# A nanobody against a helix, a strand and a loop of a DUF2249 protein

A binder for this site must satisfy several kinds of chemistry at once. A largely nonpolar helical face lies beside an arginine-bearing strand and a proline-rich loop, so oily surface has to be covered while nearby charges and backbone groups keep their polar partners. The target is a DUF2249 domain-containing protein from a Dehalococcoidia bacterium, and the binder is a nanobody.

Target sequence: MTDAREVDLRGIDLSQLVAHAQLVIDAATAGEHLLVLADHQVVLTYLVPTAATNGLRCRFGPPDGGVWRVELSPRQKPASAEPDAGKE

Starting nanobody: EVQLVESGGGLVQAGGSLRLSCAASGFTVSDYLMTWYRQAPGKEREWVAAINNEGITIYADSVKGRFTISRDNSKNTVYLQMNSLKPEDTAVYYCNVIDLYRDYDSDNYWGQGTQVTVSS

Backbone model:
């Protein structure tokens, strides 16, 4: 089981959004599994497409109490390109 | 019933332009994060452009300055204007809708898309 590192972006000044989000993207691209907390949809508006551009898997559910919990992780080495899935 | 219909793909010479359309029914495009993805043969799917419900647009670095995402709310349609096309832009292009208030997993969506082929 991989523990995700929590990154709290709640209350962030939107003028600093890109800088904070890029640090998160860089960490996930380097192999970290992250759980990002956001209380503004603009944070997700940046993170979701940027994660996809950087080859990351992005998952979230409905916000709870106004807070999204966004899981970012490196995309698995091409399981989708090779269906044998090395899942064992 | 929610439906998205992509169109506008085709064969074009390098340096040319195409406009892709994504017509929606069953929901209002201005209420969601609308996105374009593409996938070339043998490559992973990559995100291209997005426009959110506030009208904020974001682009992948590989298409900045050449592609423009927009929407026409009177037609409930999102567009991808692709200029200065290169052979590297050859791919199936997918339109997708993301509801930020429901479950999302980037690995779960794969539509039929529209083929864009750029000859050199």
């Amino acid at each position: 089981m991989t523990d995700a590192r929590e990154v709290d972006l709640r209350g962030i000044d939107l003028s600093q959004l890109v800088a904070h989000a890029q640090l998160v993207i860089d960490a996930a691209t380097a192999g970290e599994h992250l759980l990002v907390l956001a209380d503004h949809q603009v944070v997700l508006t940046y993170l979701v497409p940027t994660a996809a551009t950087n080859g990351l898997r992005c998952r979230f559910g409905p916000p709870d109490g106004g807070v999204w919990r966004v899981e970012l992780s490196p995309r698995q080495k091409p399981a989708s390109a090779e269906p044998d899935a090395g899942k064992e | 019933e929610v439906q998205l219909v992509e169109s506008g793909g085709g064969l074009v010479q390098a340096g040319g332009s195409l406009r892709l359309s994504c017509a929606a029914s069953g929901f209002t495009v201005s209420d969601y994060l609308m996105t374009w993805y593409r996938q070339a043969p043998g490559k992973e799917r990559e995100w291209v452009a997005a426009i959110n419900n506030e009208g904020i647009t974001i682009y992948a670095d590989s298409v900045k300055g050449r592609f423009t995402i927009s929407r026409d709310n009177s037609k409930n349609t999102v567009y991808l204007q692709m200029n200065s096309l290169k052979p590297e832009d050859t791919a199936v292009y997918y339109c997708n809708v993301i509801d930020l208030y429901r479950d999302y997993d980037s690995d779960n969506y794969w539509g039929q898309g529209t083929q864009v082929t750029v000859s050199s």

Residues are numbered sequentially along each chain, not by an antibody scheme. All structures, and all gains, losses and neutral effects, are computational estimates rather than measurements.

In the starting model, the nanobody's CDR2 and neighboring framework lie against the target's helical face, from Q41 to T53. CDR3 reaches across to the target's R57–P63 segment and W68. Every mutation is in the binder, and each variant is built on and compared with the reference, the best design up to that point.

## 1. I98T

The I98T variant is predicted to gain affinity. In CDR3, isoleucine only grazes the target's V48 and F60, and the smaller, more polar threonine does the same. The new contacts arise elsewhere: the binder's L33 reaches target V48, while its T35 and Y37 settle against target P49. Trimming this side chain may let the surrounding surface sit closer to the helix. The variant becomes the reference.

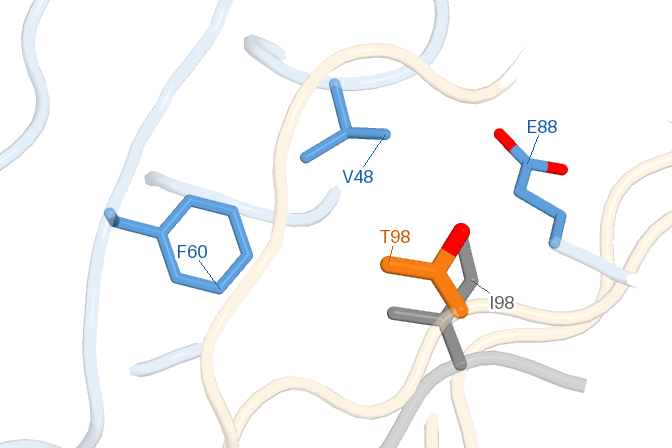
I98T beside target V48 and F60, with the old side chain in gray, the new one in orange and target residues in blue. These views use one predicted model apiece and draw its polar contacts as dashes; the discussion ignores those that don't recur across predictions.

## 2. Y104H

Consider Y104H, which is predicted to hurt binding severely. The CDR3 tyrosine rests against target V48, C58 and F60, and its backbone hydrogen-bonds to that of F60. With histidine, no reliable binding mode emerges. Histidine can offer the same backbone groups, so the likely deficit is its smaller, more polar ring, a poor match for this nonpolar patch. The reference stands.

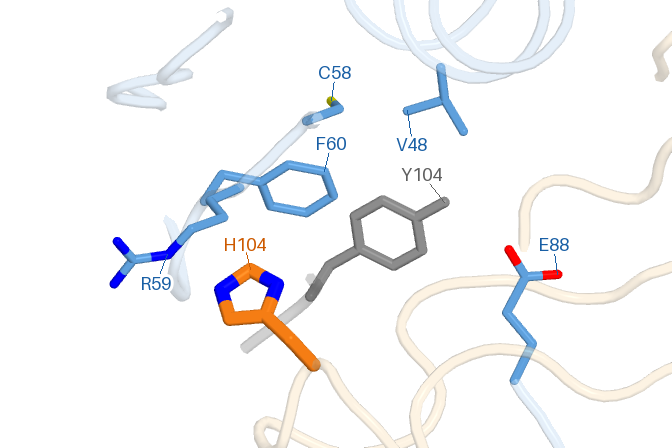
Y104H near target V48, C58 and F60, with the variant overlaid on the reference pose.

## 3. T35W + S106F + D107Y

In the model, T35W + S106F + D107Y engages the target far less strongly than the reference does. T35, in CDR1, lies against target P49, and S106, in CDR3, hydrogen-bonds to the backbone of target C58. D107 has no persistent partner in the reference. The variant cannot be placed with confidence. Large aromatic groups may crowd the interface, though no single mutation can be blamed, and none is kept.

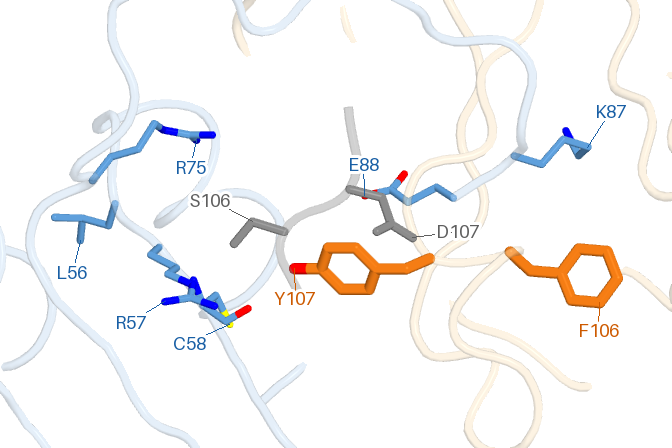
S106F and D107Y near target R57, C58 and R75, with the variant overlaid on the reference pose.

## 4. N52T + E54S + Y104G

The computed effect of N52T + E54S + Y104G is strongly unfavorable. In CDR2, N52 hydrogen-bonds to target T45 and E54 to target Q41, and shorter replacements may not span those distances. Glycine also removes the whole ring at binder position 104. That could be enough, given Y104H, but the variant's placement is too uncertain to separate the causes. It is discarded.

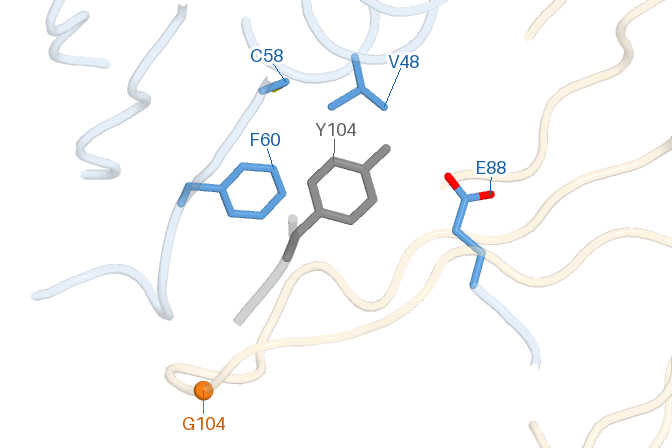
Y104G near target V48, C58 and F60, with the variant overlaid on the reference pose.

## 5. N53K + D105F + S106D

The N53K + D105F + S106D variant is predicted to lose much of its affinity. In the reference, N53 of CDR2 hydrogen-bonds to target Q41, D105 of CDR3 forms salt bridges with target R57 and R59, and S106 binds the backbone of target C58. Phenylalanine cannot pair with arginine's charge as aspartate does, and the other mutations put charges at neutral hydrogen-bonding positions. Any of these could explain why no dependable complex is found. The reference is unchanged.

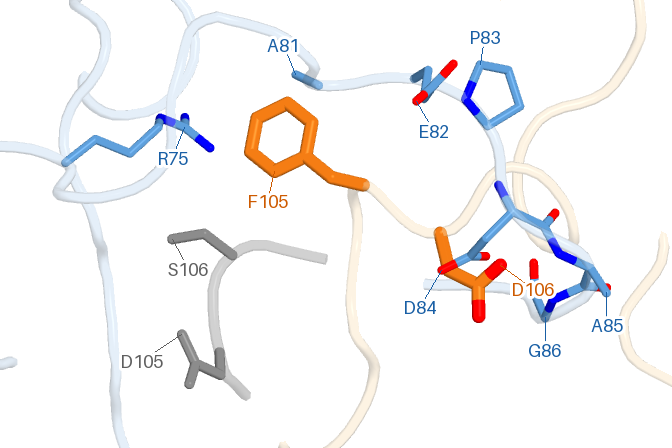
D105F and S106D near target R75 and the A81–G86 stretch, with the variant overlaid on the reference pose.

## 6. I56T + T98I + S106N

Next comes I56T + T98I + S106N, which is expected to hurt binding badly. I56T makes a CDR2 contact with target V42 smaller and more polar, T98I undoes the earlier gain, and S106N enlarges the residue beside target C58. The model offers no trustworthy arrangement. The reversal probably contributes, but the other mutations are not cleared, and all are dropped.

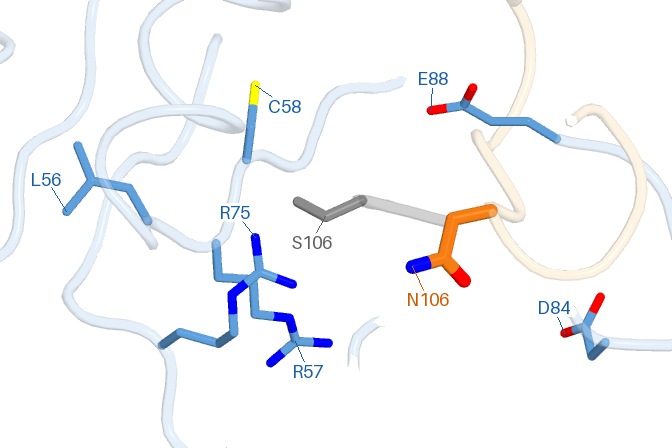
S106N near target R57, C58 and R75, with the variant overlaid on the reference pose.

## 7. I58K

The I58K variant is predicted to engage the target far more weakly than the reference does. The CDR2 isoleucine lies against target T45 and Y46, and with lysine the binder finds no convincing position. A charged group is costly to strip of water, and this part of the helix appears to offer no acidic partner in return. Isoleucine stays.

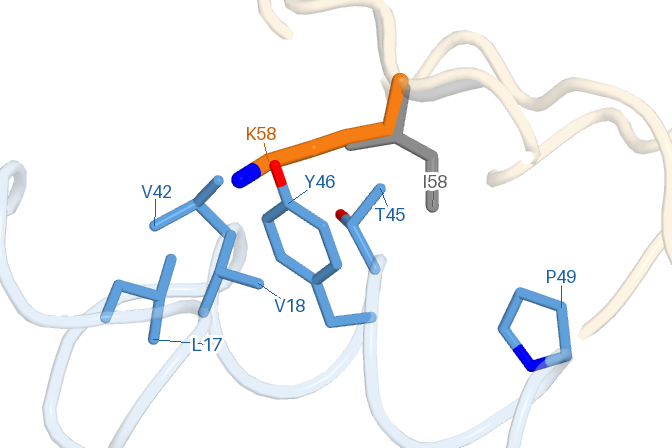
I58K near target V42, T45 and Y46, with the variant overlaid on the reference pose.

## 8. R102F + N108S + Y109G

For R102F + N108S + Y109G, the predicted effect is highly unfavorable. Binder position 102 only skims the target's F60–P62 loop with either side chain, and positions 108 and 109 hold no lasting contact before or after. The losses lie outside CDR3: the binder's Y37 leaves target A52, its W47 loses a backbone hydrogen bond with target T53, and its E54 no longer rests on target Q41. The local contacts do not explain this, although a change in CDR3 shape might. The variant is set aside.

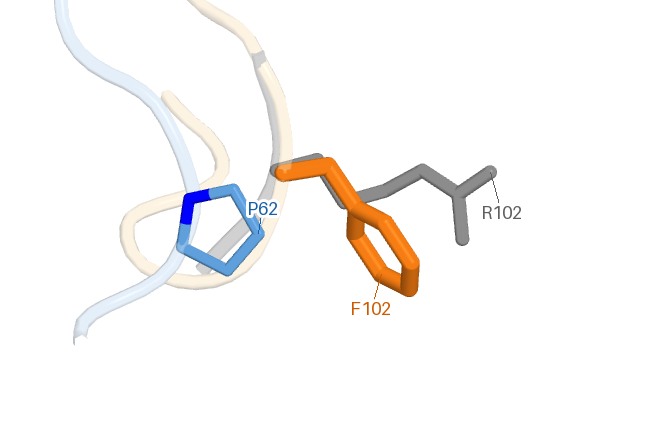
R102F beside target P62.

## 9. Y101F + D103N + S106E

The Y101F + D103N + S106E variant loses a great deal of computed affinity. In the reference CDR3, Y101 lies against target P63 and W68, D103 brushes the target's F60–P62 loop, and S106 hydrogen-bonds to target C58. None of the replacements keeps a stable contact. The binder shifts, and its N52 no longer nestles against target T45. The loop seems to lose its hold collectively, and the reference is retained.

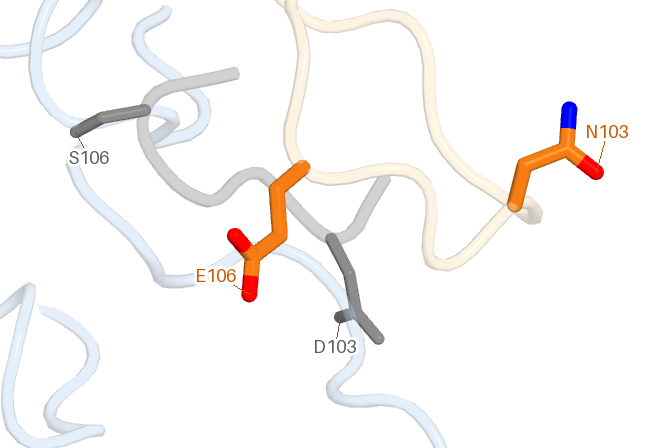
S106E and D103N, with the old binder overlaid on the new pose and no target residue near enough to draw.

## 10. Y101F

Take Y101F alone, which is predicted to hurt binding sharply and yields no well-defined complex. Phenylalanine keeps a ring that could cover target P63 and W68, so those contacts do not account for the loss. Only the hydroxyl is missing, which suggests that it serves as a polar partner or helps shape CDR3. This mutation could also be sufficient to explain the preceding result. Tyrosine stays.

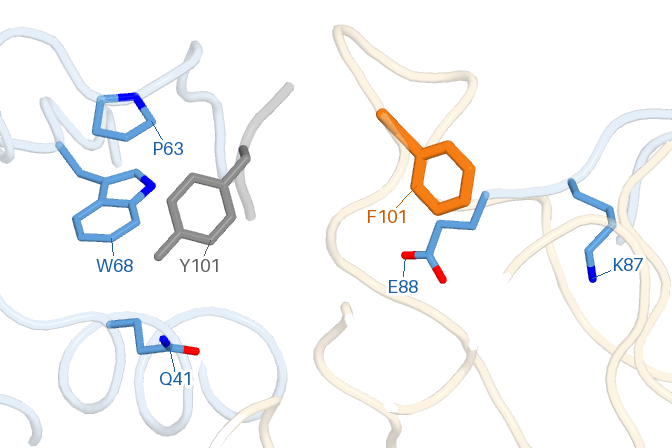
Y101F near target Q41, P63 and W68, with the variant overlaid on the reference pose.

## 11. I58L + S106G + N108G

As modelled, I58L + S106G + N108G engages the target more strongly than the reference does. Leucine keeps isoleucine's contacts with target T45 and Y46 and extends to V18 and V42. G106 gives up serine's hydrogen bonds and only brushes target C58, while G108 comes lightly against target P83. In the framework, Y37 moves from target A52 to T53, and W47 gains contact with target Y46 while losing its backbone hydrogen bond with T53.

Leucine branches farther from the backbone and plausibly fits this nonpolar patch better, but the glycines may also help CDR3 settle, so the credit cannot be divided. All three mutations enter the new reference.

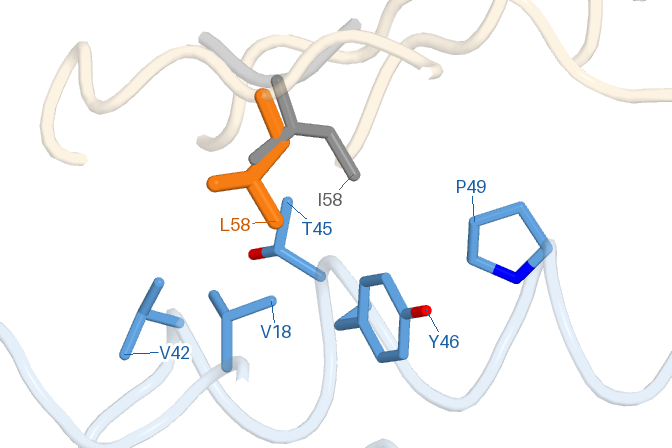
I58L beside target V18, V42, T45 and Y46.

## 12. A50T

The predicted effect of A50T is essentially null. In CDR2, alanine scarcely reaches target T45, whereas threonine makes firm contact, and the binder's Y37 regains target A52. Against this, the binder's T35 leaves target P49 and its W47 loses a hydrogen bond to the target's T50. The gains and losses appear to cancel, and the reference keeps alanine.

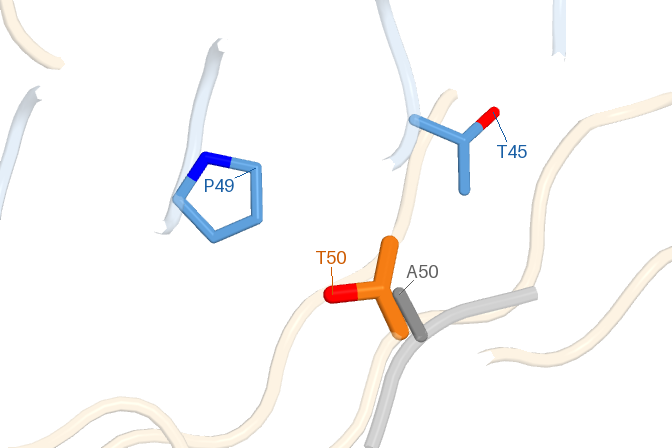
A50T beside target T45 and P49.

## 13. R102T

The R102T variant is expected to keep about the same affinity. Like arginine, threonine only skims target F60, G61 and P62. Neither length nor positive charge seems necessary at this peripheral CDR3 position. With no advantage, the mutation is not carried forward.

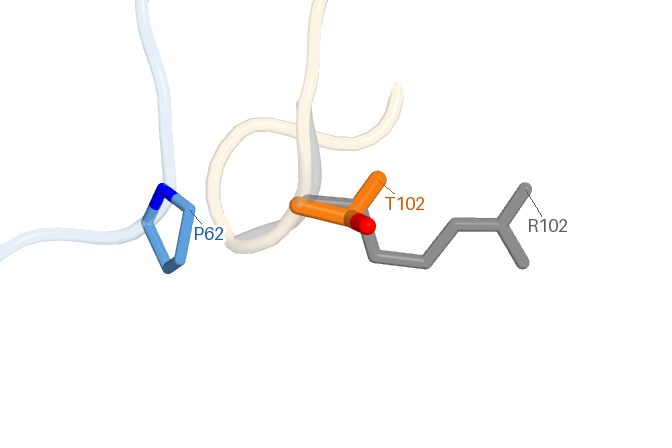
R102T beside target P62.

## 14. T35K + N52T + Y104A

Turning to T35K + N52T + Y104A, the prediction is that it hurts binding greatly. It brings a charge toward target P49, changes the hydrogen-bond partner of target T45, and leaves only a methyl group where a ring covered target V48, C58 and F60. No credible placement results. The outcome fits a need for tyrosine at binder position 104 without isolating it, and the reference remains.

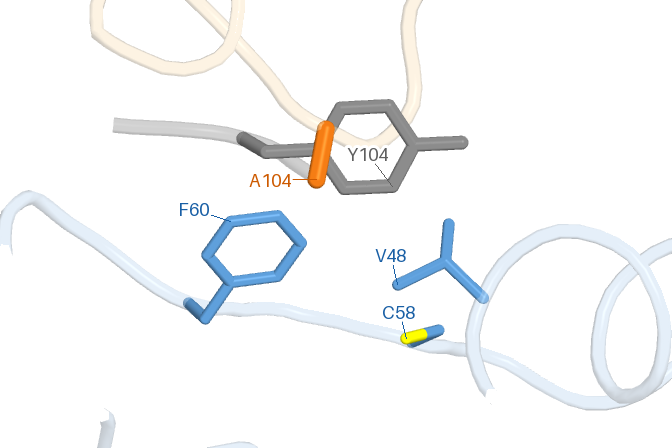
Y104A near target V48, C58 and F60.

## 15. L58R

The L58R variant is computed to engage the target much less strongly than the reference does. Arginine still touches target Y46 and makes hydrogen bonds to its backbone and to target T50, but it abandons V18, V42 and T45. The binder shifts, pulling its Y37 off target P49 and T53 and its W47 off target Y46. Together with I58K, this suggests that the position needs nonpolar coverage, for which new hydrogen bonds are poor compensation. Leucine is kept.

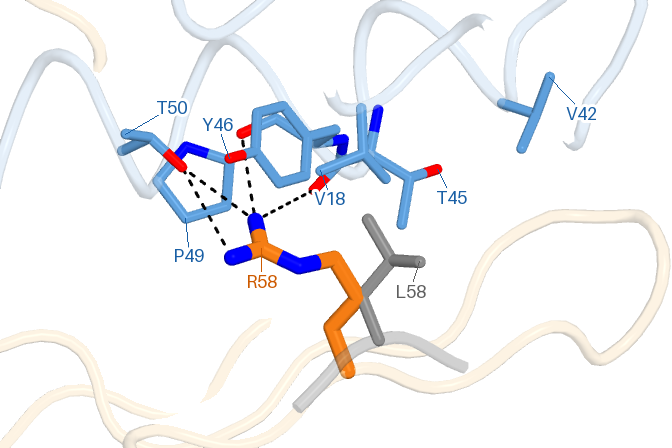
L58R near target V18, V42, T45, Y46 and T50.

## 16. L100Y + D105E + G106D

The modelled effect of L100Y + D105E + G106D is very unfavorable. In CDR3, L100 fits against target Q41, L44 and F60 and has a backbone hydrogen bond with W68; tyrosine retains only F60. D105 pairs with target R57 and leans on R59, but neither E105 nor D106 finds a lasting partner. The binder adopts a different pose. All three side chains grow, so crowding is a plausible cause, though its source is unresolved. None is adopted.

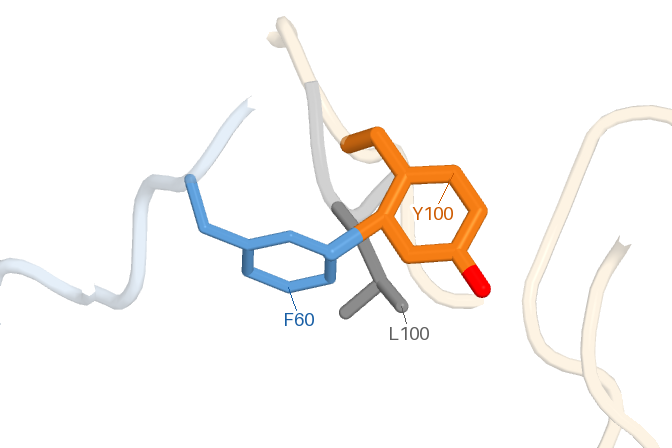
L100Y beside target F60, with the old binder overlaid on the new pose.

## 17. T35D

The T35D variant is predicted to suffer a large loss of affinity. Threonine sits against target P49, and with aspartate the complex cannot be modelled reliably. A proline ring offers a carboxylate neither a countercharge nor a hydrogen-bond donor. With the earlier tryptophan and lysine combinations, this points toward a small, uncharged residue here. Threonine stays.

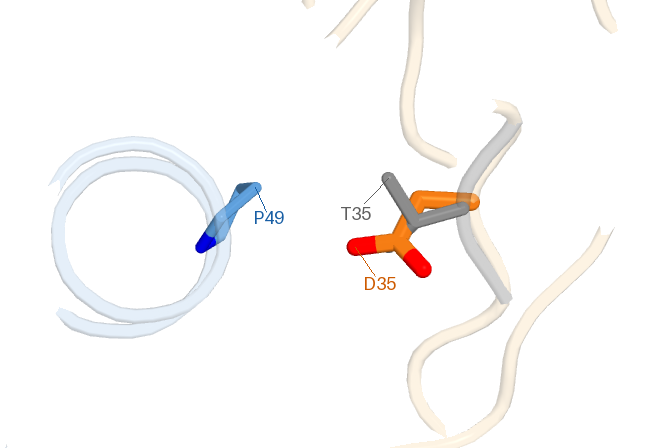
T35D near target P49, with the variant overlaid on the reference pose.

## 18. E54Y + Y104V + G108R

Now consider E54Y + Y104V + G108R, which is predicted to hurt binding markedly. The binder takes up a different pose, in which position 54 leaves target Q41 for the F60–P62 loop. V104 loses the tyrosine's contacts with target V48, C58 and F60 and merely grazes R75, while R108 loses the light contact with target P83. Removing the ring at 104 may free the binder to reorient, although the other mutations could contribute. The reference holds.

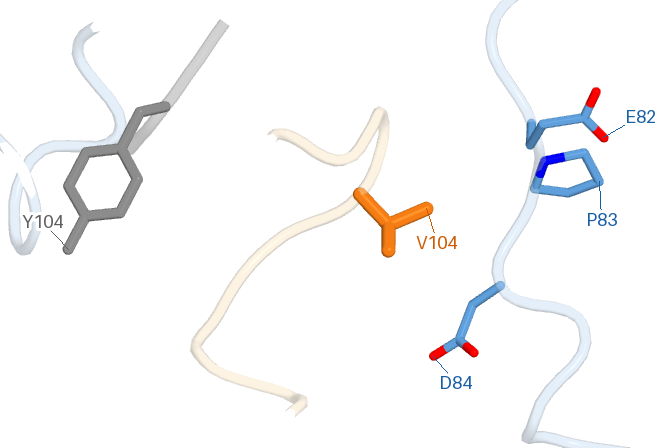
Y104V near target E82, P83 and D84, with the old binder overlaid on the new pose.

## The resulting design

The best design is variant 11, which carries I58L + I98T + S106G + N108G. It is predicted to bind far better than the starting nanobody, and its interface is modelled with confidence.

Final nanobody: EVQLVESGGGLVQAGGSLRLSCAASGFTVSDYLMTWYRQAPGKEREWVAAINNEGITLYADSVKGRFTISRDNSKNTVYLQMNSLKPEDTAVYYCNVTDLYRDYDGDGYWGQGTQVTVSS

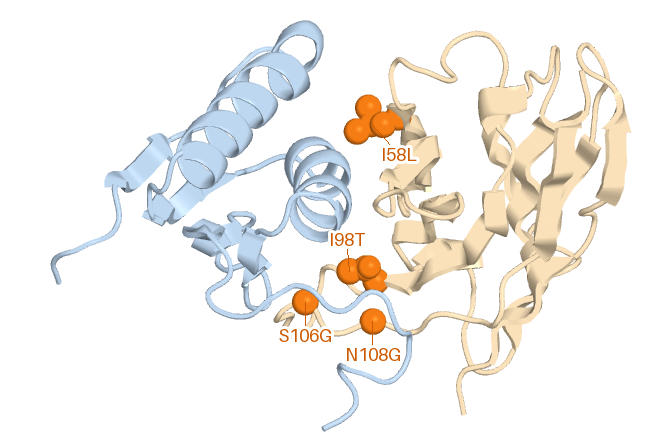
The final complex, with the target in pale blue, the binder in pale orange and the side chains that differ from the start as orange spheres.

## What this target asks of a binder

On the helical face, the predictions favor close, uncharged contact. Binder position 58 suits an aliphatic residue, with leucine covering target V18, V42, T45 and Y46. Small, neutral T35 joins Y37 and W47 around target P49, and threonine is preferred to isoleucine at 98. The binder's N52 and N53 supply hydrogen bonds to target T45 and Q41, though neither is tested alone.

In CDR3, the predictions favor tyrosine at both 101 and 104. Y104 covers target V48, C58 and F60, while Y101 lies against target P63 and W68 and, in the final model, hydrogen-bonds to Q41. L100 against target L44 and F60, and D105 opposite target R57, are worth retaining, on the weaker evidence of combined mutations. Glycines at 106 and 108 are compatible with the best predicted binding, and threonine is tolerated at 50 and 102 without benefit.

The changes to avoid, by these predictions, are a positive charge at binder position 58, a negative charge at 35, and even conservative replacement of Y101 or Y104.